Edits to an antibody Fv against a MazG-like protein from Bacillales

The target is an NTP pyrophosphohydrolase MazG-like domain-containing protein from Bacillales, and the sequence used may represent a single domain of it. The site is a mostly helical stretch at its N-terminus, where aromatic side chains lie among charged and polar ones. All structures and statements about binding here come from computation, not from experiment.

Target sequence: MDISSMQKYVKQFSEEKGFHVNTIHTRTLYLVTEVGELAKEILSISFNPTEEKVRLAKENIGLEMYDVLFNVLDLANRLEIELEDASRKKMEMNKDRIWYER

Starting Fv: VH: EVQLQQSGPVLVKPGASVKISCKASGYDIDTSIIHWVRQSNGKSLEWIGRIYTVFAITSYKHNFKDKASLTVDKSSSTAYMELHSLTSEDSAVYYCARSSYDYWGQGTTLTVSS VL: QAVVTQESALTTSPGETVTLTCRSSTGAITGLDYFNWVQEKPDHLFTGLIAGISYRYPGVPARFSGSLIGDKAALTITGAQTEDEAIYFCALLYGDGWVFGGGTKLTVL

The two are predicted to dock like this:
Amino acid sequence: MDISSMQKYVKQFSEEKGFHVNTIHTRTLYLVTEVGELAKEILSISFNPTEEKVRLAKENIGLEMYDVLFNVLDLANRLEIELEDASRKKMEMNKDRIWYER
Amino acid sequence: EVQLQQSGPVLVKPGASVKISCKASGYDIDTSIIHWVRQSNGKSLEWIGRIYTVFAITSYKHNFKDKASLTVDKSSSTAYMELHSLTSEDSAVYYCARSSYDYWGQGTTLTVSS
Amino acid sequence: QAVVTQESALTTSPGETVTLTCRSSTGAITGLDYFNWVQEKPDHLFTGLIAGISYRYPGVPARFSGSLIGDKAALTITGAQTEDEAIYFCALLYGDGWVFGGGTKLTVL
């Protein structure tokens, strides 16, 4: 399963459910809400969680990560961006980049 | 020049199975859903099911769940519908349609004669 | 079982505005529903016109427009032409799949 196939899947899913007739602004707002849900799940295990709390949250975190990914792929489809190509380009730009010191 | 070209008319006896083809051209078949719809004489269109072609993920109308089987062969750009345990009530024109019904095949007439 | 209801036939004249409607047996059609308009011309020639409320497919003439009118989906042809004589289907997505209306035969005299 690669990024290109996932974009095709998301396109087919969005066309079946009618998401593709929403405005790009509406879909961007959905992306932001899903990032918020992911952040909320991460916060639930950020302060000395029990092993059981981490176990229970991990499944939900994975599902929220997929919801974020779905919406990123949906935006890419709407903008006719091949994310696999964009990702390779960004990886090349970053390979010698330094973030923390001079 | 998106086209969906369906296989020709079929005459079969009750109890038989048939496989109808839908060949896509002018685009990559794995970029779209393929829906299957039938129209009996003098009746409205009935949705049978659809396939997400990229991963061959299917969904069927409840009353067609045991009647129809949807597949896709990406290498030949062809979607298929197999119909099982045919009766005279299955006599209809069968269509494939892309995505949200923007392009349709020409139809395949199925006659089930006792 | 859900039923999608359309006018069985409508007659109009070239240059006139005509509106076809689509009603769901389960309640009002709203902006939360997904539905489509499809045209059938003679010899089983089906093509899509509109997805959702008002998204017109590329190549569909601008005289075709979609809307919601009261509790119904509507397809409006502004300035009908003789080549618009066809059968028009509405399809509505329910939880167990798509349901098509019976189709409206539009005659342009």

Numbering is sequential along each chain. Residues marked heavy or light belong to the antibody, and the partners they contact belong to the target. Each candidate is made from, and compared with, the baseline, meaning the best design up to that point.

The first candidate combines heavy Thr53→His, heavy Val54→Tyr and light Tyr34→Thr. In CDR-H2, Thr53 hydrogen-bonds to target Gln12 through both backbone and side chain, and Val54 rests against Ser5, Lys8, Tyr9 and Gln12. In CDR-L1, Tyr34 lies against Gly18 and His20. By the model, this candidate is less likely to bind, and the starting design remains the baseline. No reliable placement on the target emerges, so the loss cannot be traced to a particular contact or edit.

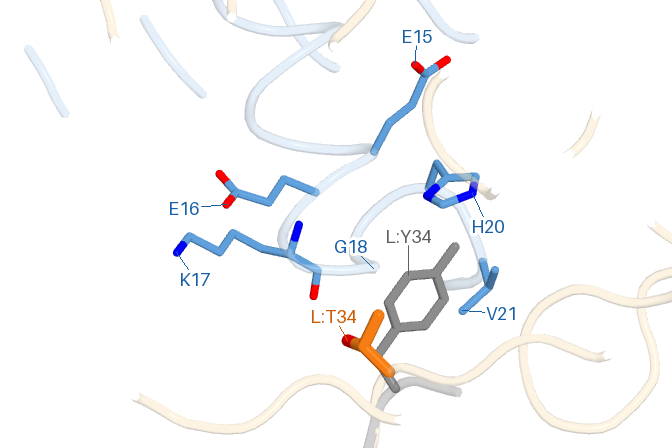
Light Tyr34→Thr is overlaid on the earlier design's pose near target Glu15 to Gly18, His20 and Val21, with the old side chain gray, the new one orange and target residues blue, as in all close-ups. Each close-up shows one of several predicted models, with close polar atoms joined by dashes; only those that persist from model to model count as bonds in the text.

The second candidate carries light Gly97→Tyr, at a CDR-L3 position with no stable target contact. The model finds it more likely to bind, and it becomes the baseline. Tyr97 does not settle against the target either, but light Leu93 now packs against Lys17, the backbone of light Gly95 hydrogen-bonds to that lysine, and light Tyr34 reaches Glu16. Replacing a flexible glycine may steady the loop in a shape that suits Lys17.

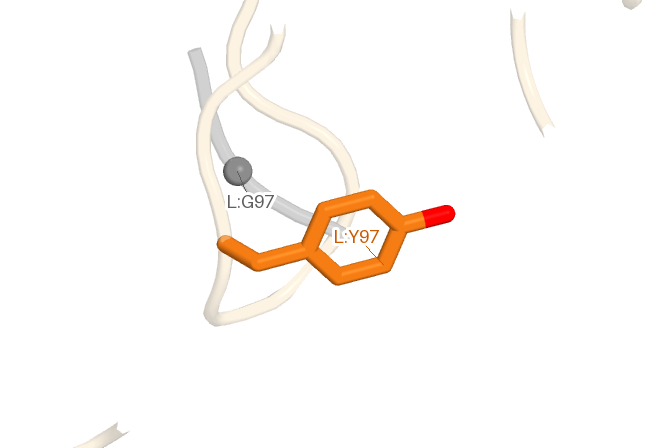
Light Gly97→Tyr is shown with no target residue close enough to draw.

Next comes heavy Thr53→His alone, replacing the threonine that hydrogen-bonds to target Gln12. This candidate is far less likely to bind, by the model, and is dropped. The complex has no dependable pose. Although histidine can form hydrogen bonds, its ring probably cannot reproduce the close geometry of the threonine hydroxyl.

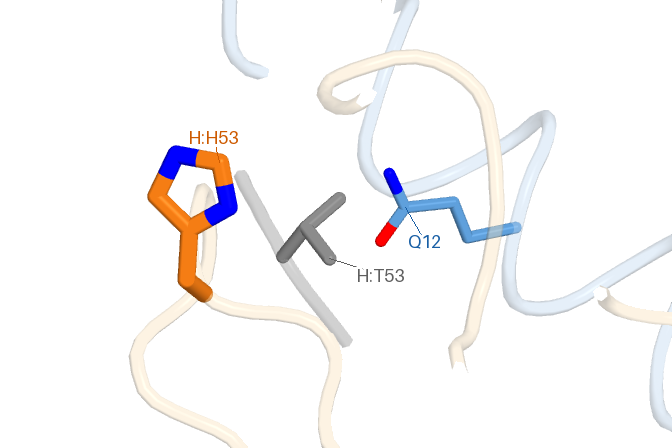
Heavy Thr53→His is overlaid on the earlier design's pose beside target Gln12.

Heavy Tyr52→Trp alters a central CDR-H2 residue, which packs against target Tyr9, Gln12, Phe13 and Glu16 and hydrogen-bonds to Glu16. The model rates the candidate less likely to bind, so the baseline stands. Tryptophan keeps the packing partners but not the hydrogen bond, and Glu16 bonds instead to heavy His35 and light Trp98. Heavy Ser99 loses its bond to Glu15, and light Tyr34 leaves Glu16. The larger ring appears to fit only by disturbing its surroundings.

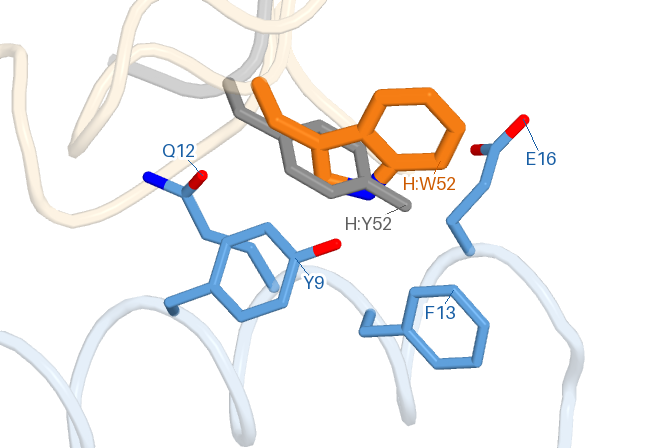
Heavy Tyr52→Trp is shown with target Tyr9, Gln12, Phe13 and Glu16.

The fifth candidate, heavy Tyr52→Ile, replaces the same ring and its bond to target Glu16 with a branched aliphatic group. It is about as likely to bind as the baseline, by the model, and is not adopted. Isoleucine reaches only Tyr9 and Gln12. Heavy Ser32 and Val54 lose contacts with Gln12, and light Tyr34 with Glu16. These losses leave the even result unexplained, though it suggests that a smaller hydrophobic group is enough here.

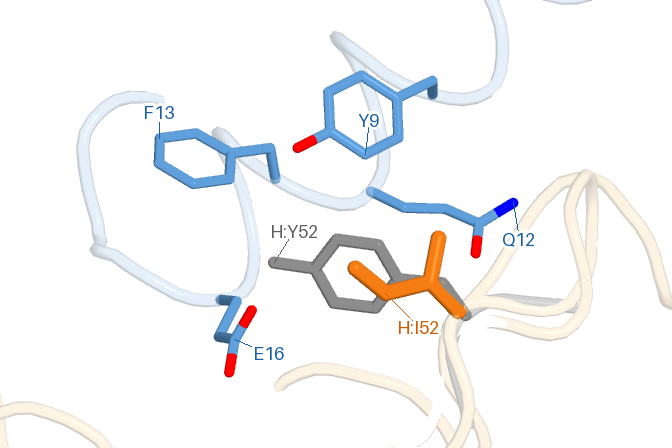
Heavy Tyr52→Ile is shown with target Tyr9, Gln12, Phe13 and Glu16.

In CDR-H3, heavy Ser99→Ala removes a hydroxyl that hydrogen-bonds to target Glu15. The modelled likelihood of binding is essentially unchanged, and the baseline keeps its serine. Alanine only grazes Glu15, while heavy Ser32 loses its backbone bond to Gln12 and heavy Arg50 no longer packs against Glu16. The serine's bond seems to contribute little, perhaps because water can satisfy the glutamate equally well.

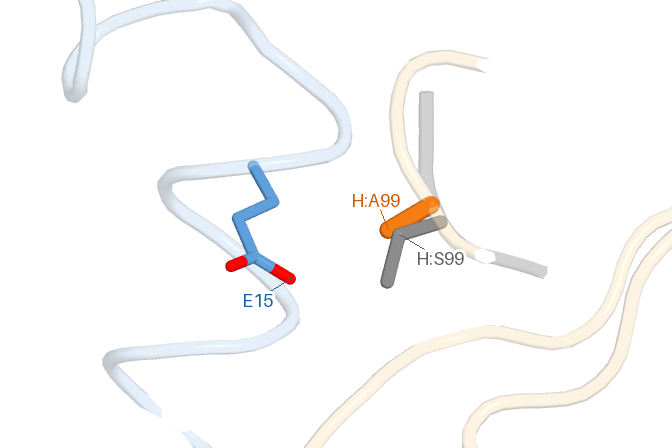
Heavy Ser99→Ala is shown beside target Glu15.

The seventh candidate joins heavy Tyr52→Arg, heavy Val54→Ile and light Gly95→Ser. The original heavy residues together cover the target helix from Ser5 to Glu16, and the glycine's backbone bonds to Lys17. By the model, the combination is much less likely to bind, and it is set aside. It yields no trustworthy pose. A charge beside target Tyr9 and Phe13, extra bulk at heavy 54 or a stiffer CDR-L3 could each be responsible.

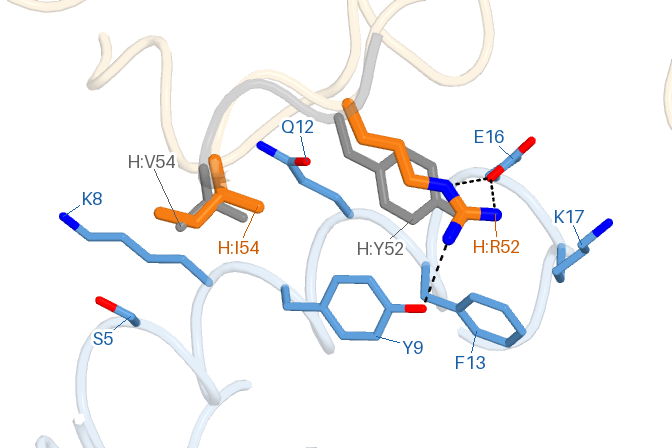
Heavy Tyr52→Arg and Val54→Ile are shown with target Ser5, Lys8, Tyr9, Gln12, Phe13, Glu16 and Lys17.

Heavy Ile33→Ala shortens a CDR-H1 side chain that packs against target Gln12 and Glu16. The candidate is more likely to bind, by the model, and takes over as the baseline. Alanine still touches Glu16, and heavy His35 now packs against that glutamate and hydrogen-bonds to it. There are apparent costs: heavy Asp30 loses its packing and salt bridge with Lys8, heavy Ser32 loses its bond to Gln12, and heavy Arg50 comes near the like charge of Lys17. The smaller residue probably lets Glu16 settle among its polar partners, outweighing those costs.

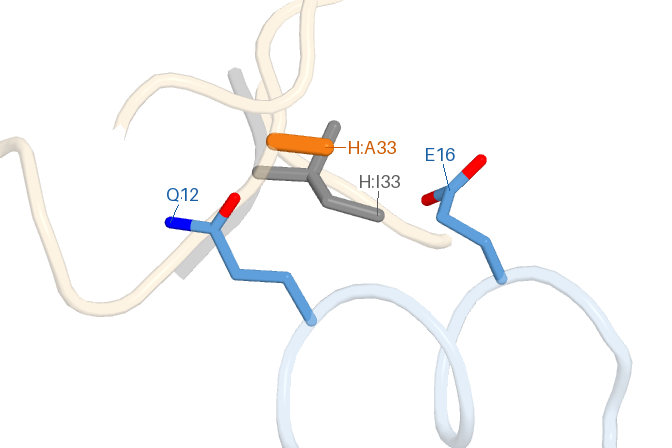
Heavy Ile33→Ala is shown with target Gln12 and Glu16.

The ninth candidate has heavy Phe55→Ser, at a CDR-H2 ring that lies across target Met1, Ser5, Met6 and Tyr9. The model judges it less likely to bind, and phenylalanine stays. Serine touches only Tyr9. Heavy Asp30 regains its salt bridge with Lys8 and heavy Arg50 moves clear of Lys17, but these changes apparently cannot make up for uncovering a largely hydrophobic patch.

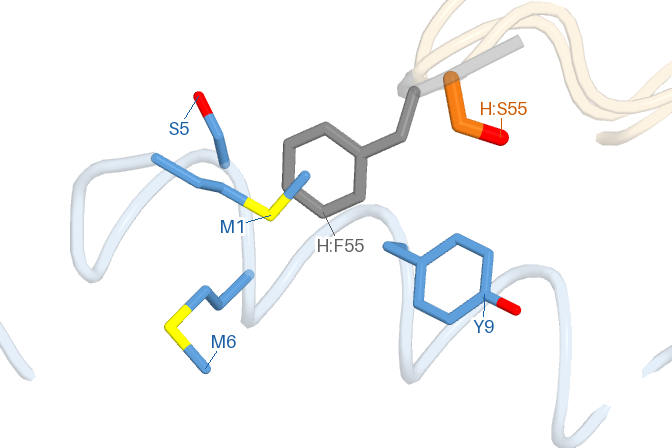
Heavy Phe55→Ser is shown with target Met1, Ser5, Met6 and Tyr9.

Light Tyr34→Glu replaces the ring resting against target Gly18 and His20. Binding becomes less likely, by the model, and the edit is not kept. The glutamate merely brushes Glu15, Glu16, Gly18 and His20, and light Leu93 loses its packing with Lys17. A flat ring probably suits the exposed backbone at Gly18 better, and a carboxylate may also be repelled by the nearby target glutamates.

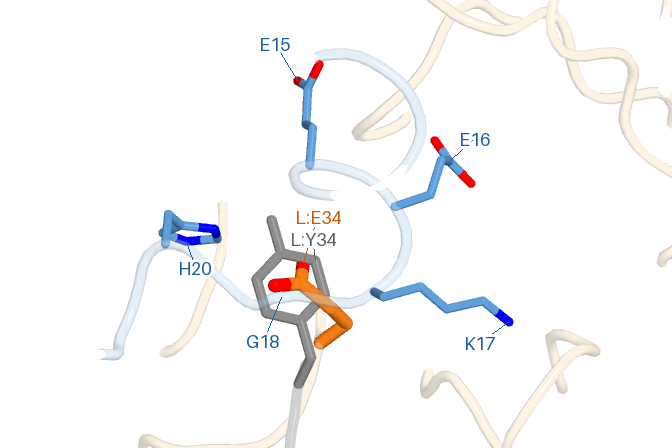
Light Tyr34→Glu is shown with target Glu15, Glu16, Lys17, Gly18 and His20.

The eleventh candidate, heavy Thr53→Tyr, again changes the residue that hydrogen-bonds to target Gln12. The model finds it far less likely to bind, leaving the baseline as it is. No credible pose is obtained. Tyrosine has a hydroxyl but holds it much farther from the backbone, and, as with histidine, there may be no room for a ring.

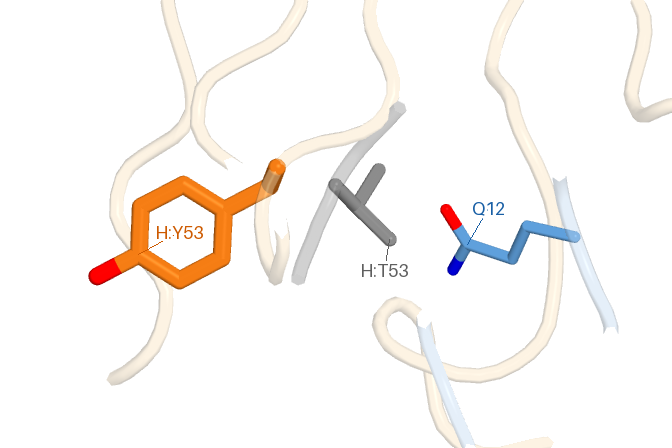
Heavy Thr53→Tyr is overlaid on the earlier design's pose beside target Gln12.

Heavy Asp30→Glu, heavy Asp102→Tyr and light Ser54→Asn are tested together. At this stage Asp30, in CDR-H1, makes only a backbone hydrogen bond to target Gln12, while Asp102 in CDR-H3 and Ser54 in CDR-L2 have no persistent target contact. By the model, this candidate is more likely to bind, and all three edits enter the baseline. Glu30 keeps the backbone bond and adds packing and a salt bridge with Lys8. The other new residues stay off the target, although heavy Ser99 now packs against Glu15 and light Tyr55 against Val21. The longer reach of glutamate is a plausible contributor, but no candidate isolates it.

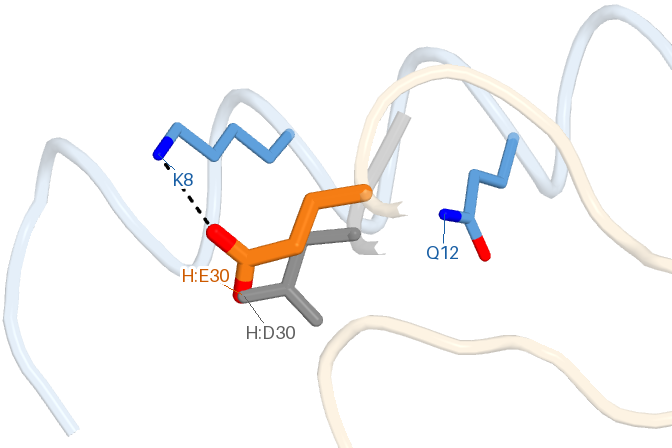
Heavy Asp30→Glu is shown with target Lys8 and Gln12.

Heavy Ala33→Phe puts a ring where a methyl group touches target Glu16. The candidate is much less likely to bind, by the model, and alanine is retained. The Fv finds no convincing position on the target. With alanine ahead of both isoleucine and phenylalanine, space beside Glu16 appears to be tight.

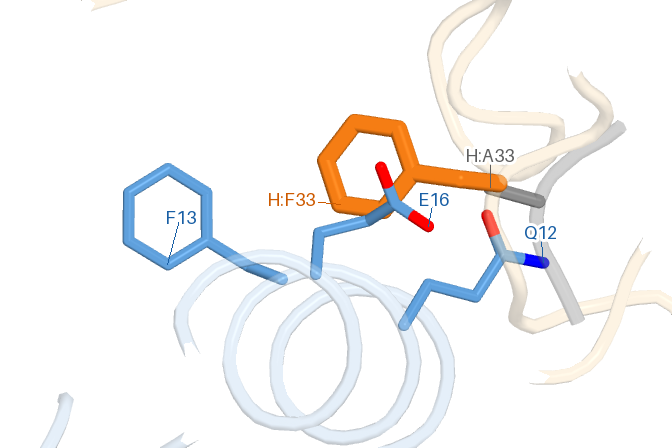
Heavy Ala33→Phe is overlaid on the earlier design's pose near target Gln12, Phe13 and Glu16.

The fourteenth candidate combines heavy Thr53→Asp, Phe55→Ile and Ser99→Asp. In the baseline, Thr53 bonds to target Gln12, Phe55 covers Met1, Ser5, Met6 and Tyr9, and Ser99 packs against Glu15 while bonding to Glu16. The model rates it far less likely to bind, and none of the edits is kept. Its pose is too uncertain to read contacts from. The set removes the threonine hydroxyl, reduces hydrophobic cover and puts an acid beside target glutamates, any of which might be costly.

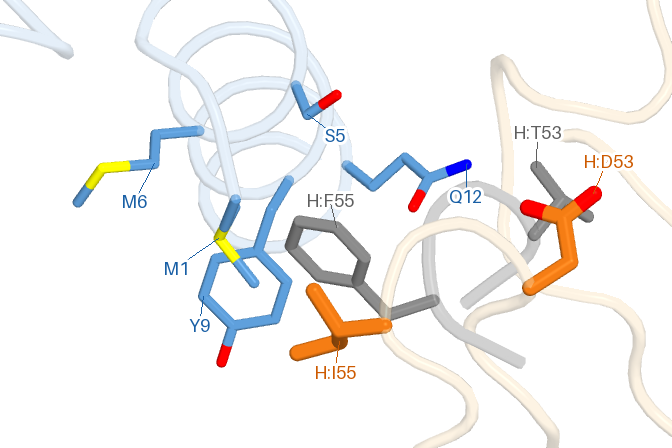
Heavy Phe55→Ile and Thr53→Asp are shown with target Met1, Ser5, Met6, Tyr9 and Gln12.

Another candidate carries heavy Glu30→Asp, Tyr52→Phe and Ser99→Gly. Glu30 pairs with target Lys8, Ser99 contacts Glu15 and Glu16, and Tyr52 packs against Tyr9, Gln12, Phe13 and Glu16, by now without a hydrogen bond. It is less likely to bind, by the model, so the baseline holds. Phe52 keeps the same partners, but Asp30 retains only the backbone bond to Gln12, and Gly99 hardly meets Glu15. Heavy Asp28 takes up Lys8, heavy Thr31 meets Lys11 and heavy Ser100 meets Glu15. Heavy Arg50 draws away from Glu16 and Lys17, and light Asp96 loses a salt bridge with Lys17. The interface seems to shift unfavorably, though no single edit can be blamed.

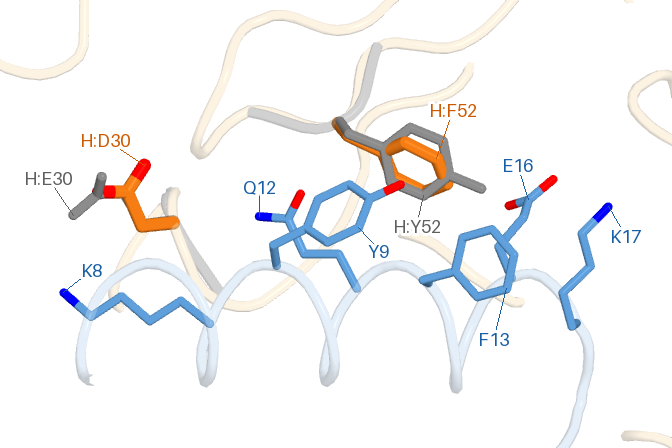
Heavy Tyr52→Phe and Glu30→Asp are shown with target Lys8, Tyr9, Gln12, Phe13, Glu16 and Lys17.

The sixteenth candidate brings together heavy Arg50→Tyr, heavy Tyr52→Phe and light Tyr34→Asp. Arg50, in CDR-H2, forms a salt bridge with target Glu16 close to Lys17, Tyr52 sits on the helix as before, and Tyr34 spans Glu16, Lys17, Gly18 and His20. By the model, binding is far less likely, and the candidate is discarded. Tyr50 touches Glu16 without balancing its charge, Phe52 misses Gln12, and Asp34 contacts only Lys17 and the Gly18 backbone. Heavy Ala33 and His35 stop packing against Glu16, and light Leu93 against Lys17. New bonds from heavy Asp28 to Lys8 and light Trp98 to Glu16 apparently do not compensate. The missing salt bridge and light-chain ring are both plausible causes.

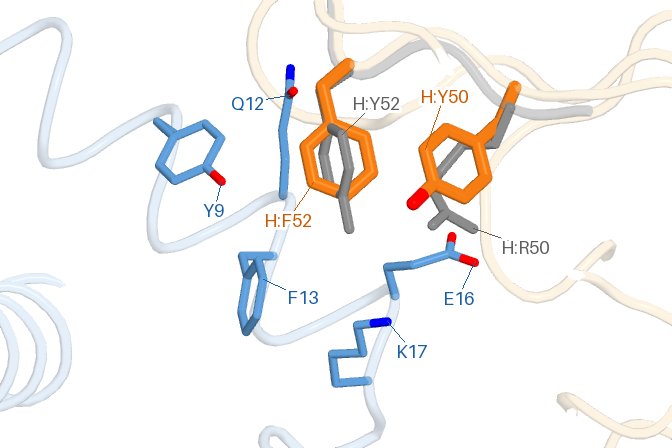
Heavy Tyr52→Phe and Arg50→Tyr are shown with target Tyr9, Gln12, Phe13, Glu16 and Lys17.

Heavy Tyr52→Trp is then tried on the current baseline, where the tyrosine packs against target Tyr9, Gln12, Phe13 and Glu16. Here the model finds the candidate much less likely to bind, and tyrosine remains. Tryptophan again keeps these partners, but heavy Ile57 leaves Tyr9, light Asp96 loses its salt bridge with Lys17, and heavy Arg50 moves away from that lysine. Heavy Asp28 and Thr31 gain contacts with Lys8 and Lys11. As no hydrogen bond at heavy 52 is at stake this time, excess bulk is the likelier explanation.

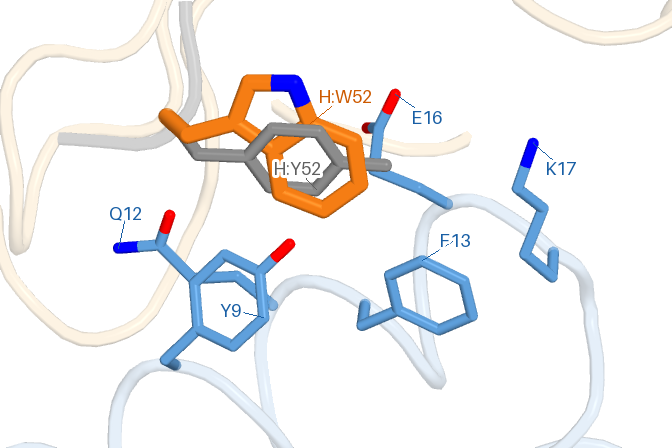
Heavy Tyr52→Trp is shown with target Tyr9, Gln12, Phe13, Glu16 and Lys17.

The best design overall is the twelfth candidate, carrying heavy Asp30→Glu, Ile33→Ala and Asp102→Tyr with light Ser54→Asn and Gly97→Tyr. By the model, it is far more likely to bind than the starting design, although confidence in its predicted interface is only moderate.

Final Fv: VH: EVQLQQSGPVLVKPGASVKISCKASGYDIETSAIHWVRQSNGKSLEWIGRIYTVFAITSYKHNFKDKASLTVDKSSSTAYMELHSLTSEDSAVYYCARSSYYYWGQGTTLTVSS VL: QAVVTQESALTTSPGETVTLTCRSSTGAITGLDYFNWVQEKPDHLFTGLIAGINYRYPGVPARFSGSLIGDKAALTITGAQTEDEAIYFCALLYGDYWVFGGGTKLTVL

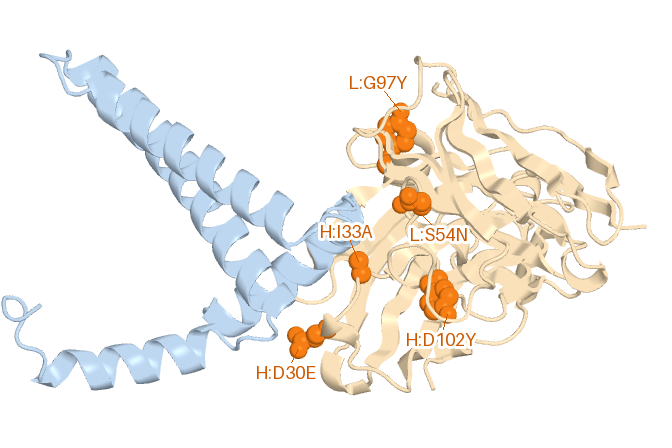
The whole final complex is shown with the target pale blue, the Fv pale orange and the side chains that differ from the start as orange spheres.

The predictions favor hydrophobic cover of the target's N-terminal helix, with phenylalanine at heavy 55 over the methionines and Tyr9, supported by heavy Val54 and Ile57. Heavy 52 suits tyrosine and tolerates isoleucine in the one background tested. Target Gln12 is best served by the compact hydroxyl side chain of heavy Thr53. For Glu16, the favored arrangement is a small residue at heavy 33, leaving room for heavy His35 and the positive charge of Arg50, whereas the hydroxyl of heavy Ser99 appears dispensable. Glutamate at heavy 30 reaches Lys8, though its separate benefit is untested. On the light chain, the predictions favor a ring at position 34 over Gly18 and His20, and tyrosine at 97, which seems to help Leu93, Gly95 and Asp96 meet Lys17. They disfavor rings at heavy 33 or 53, tryptophan at heavy 52, a small polar residue at heavy 55, and an acid at light 34 near the target's glutamates.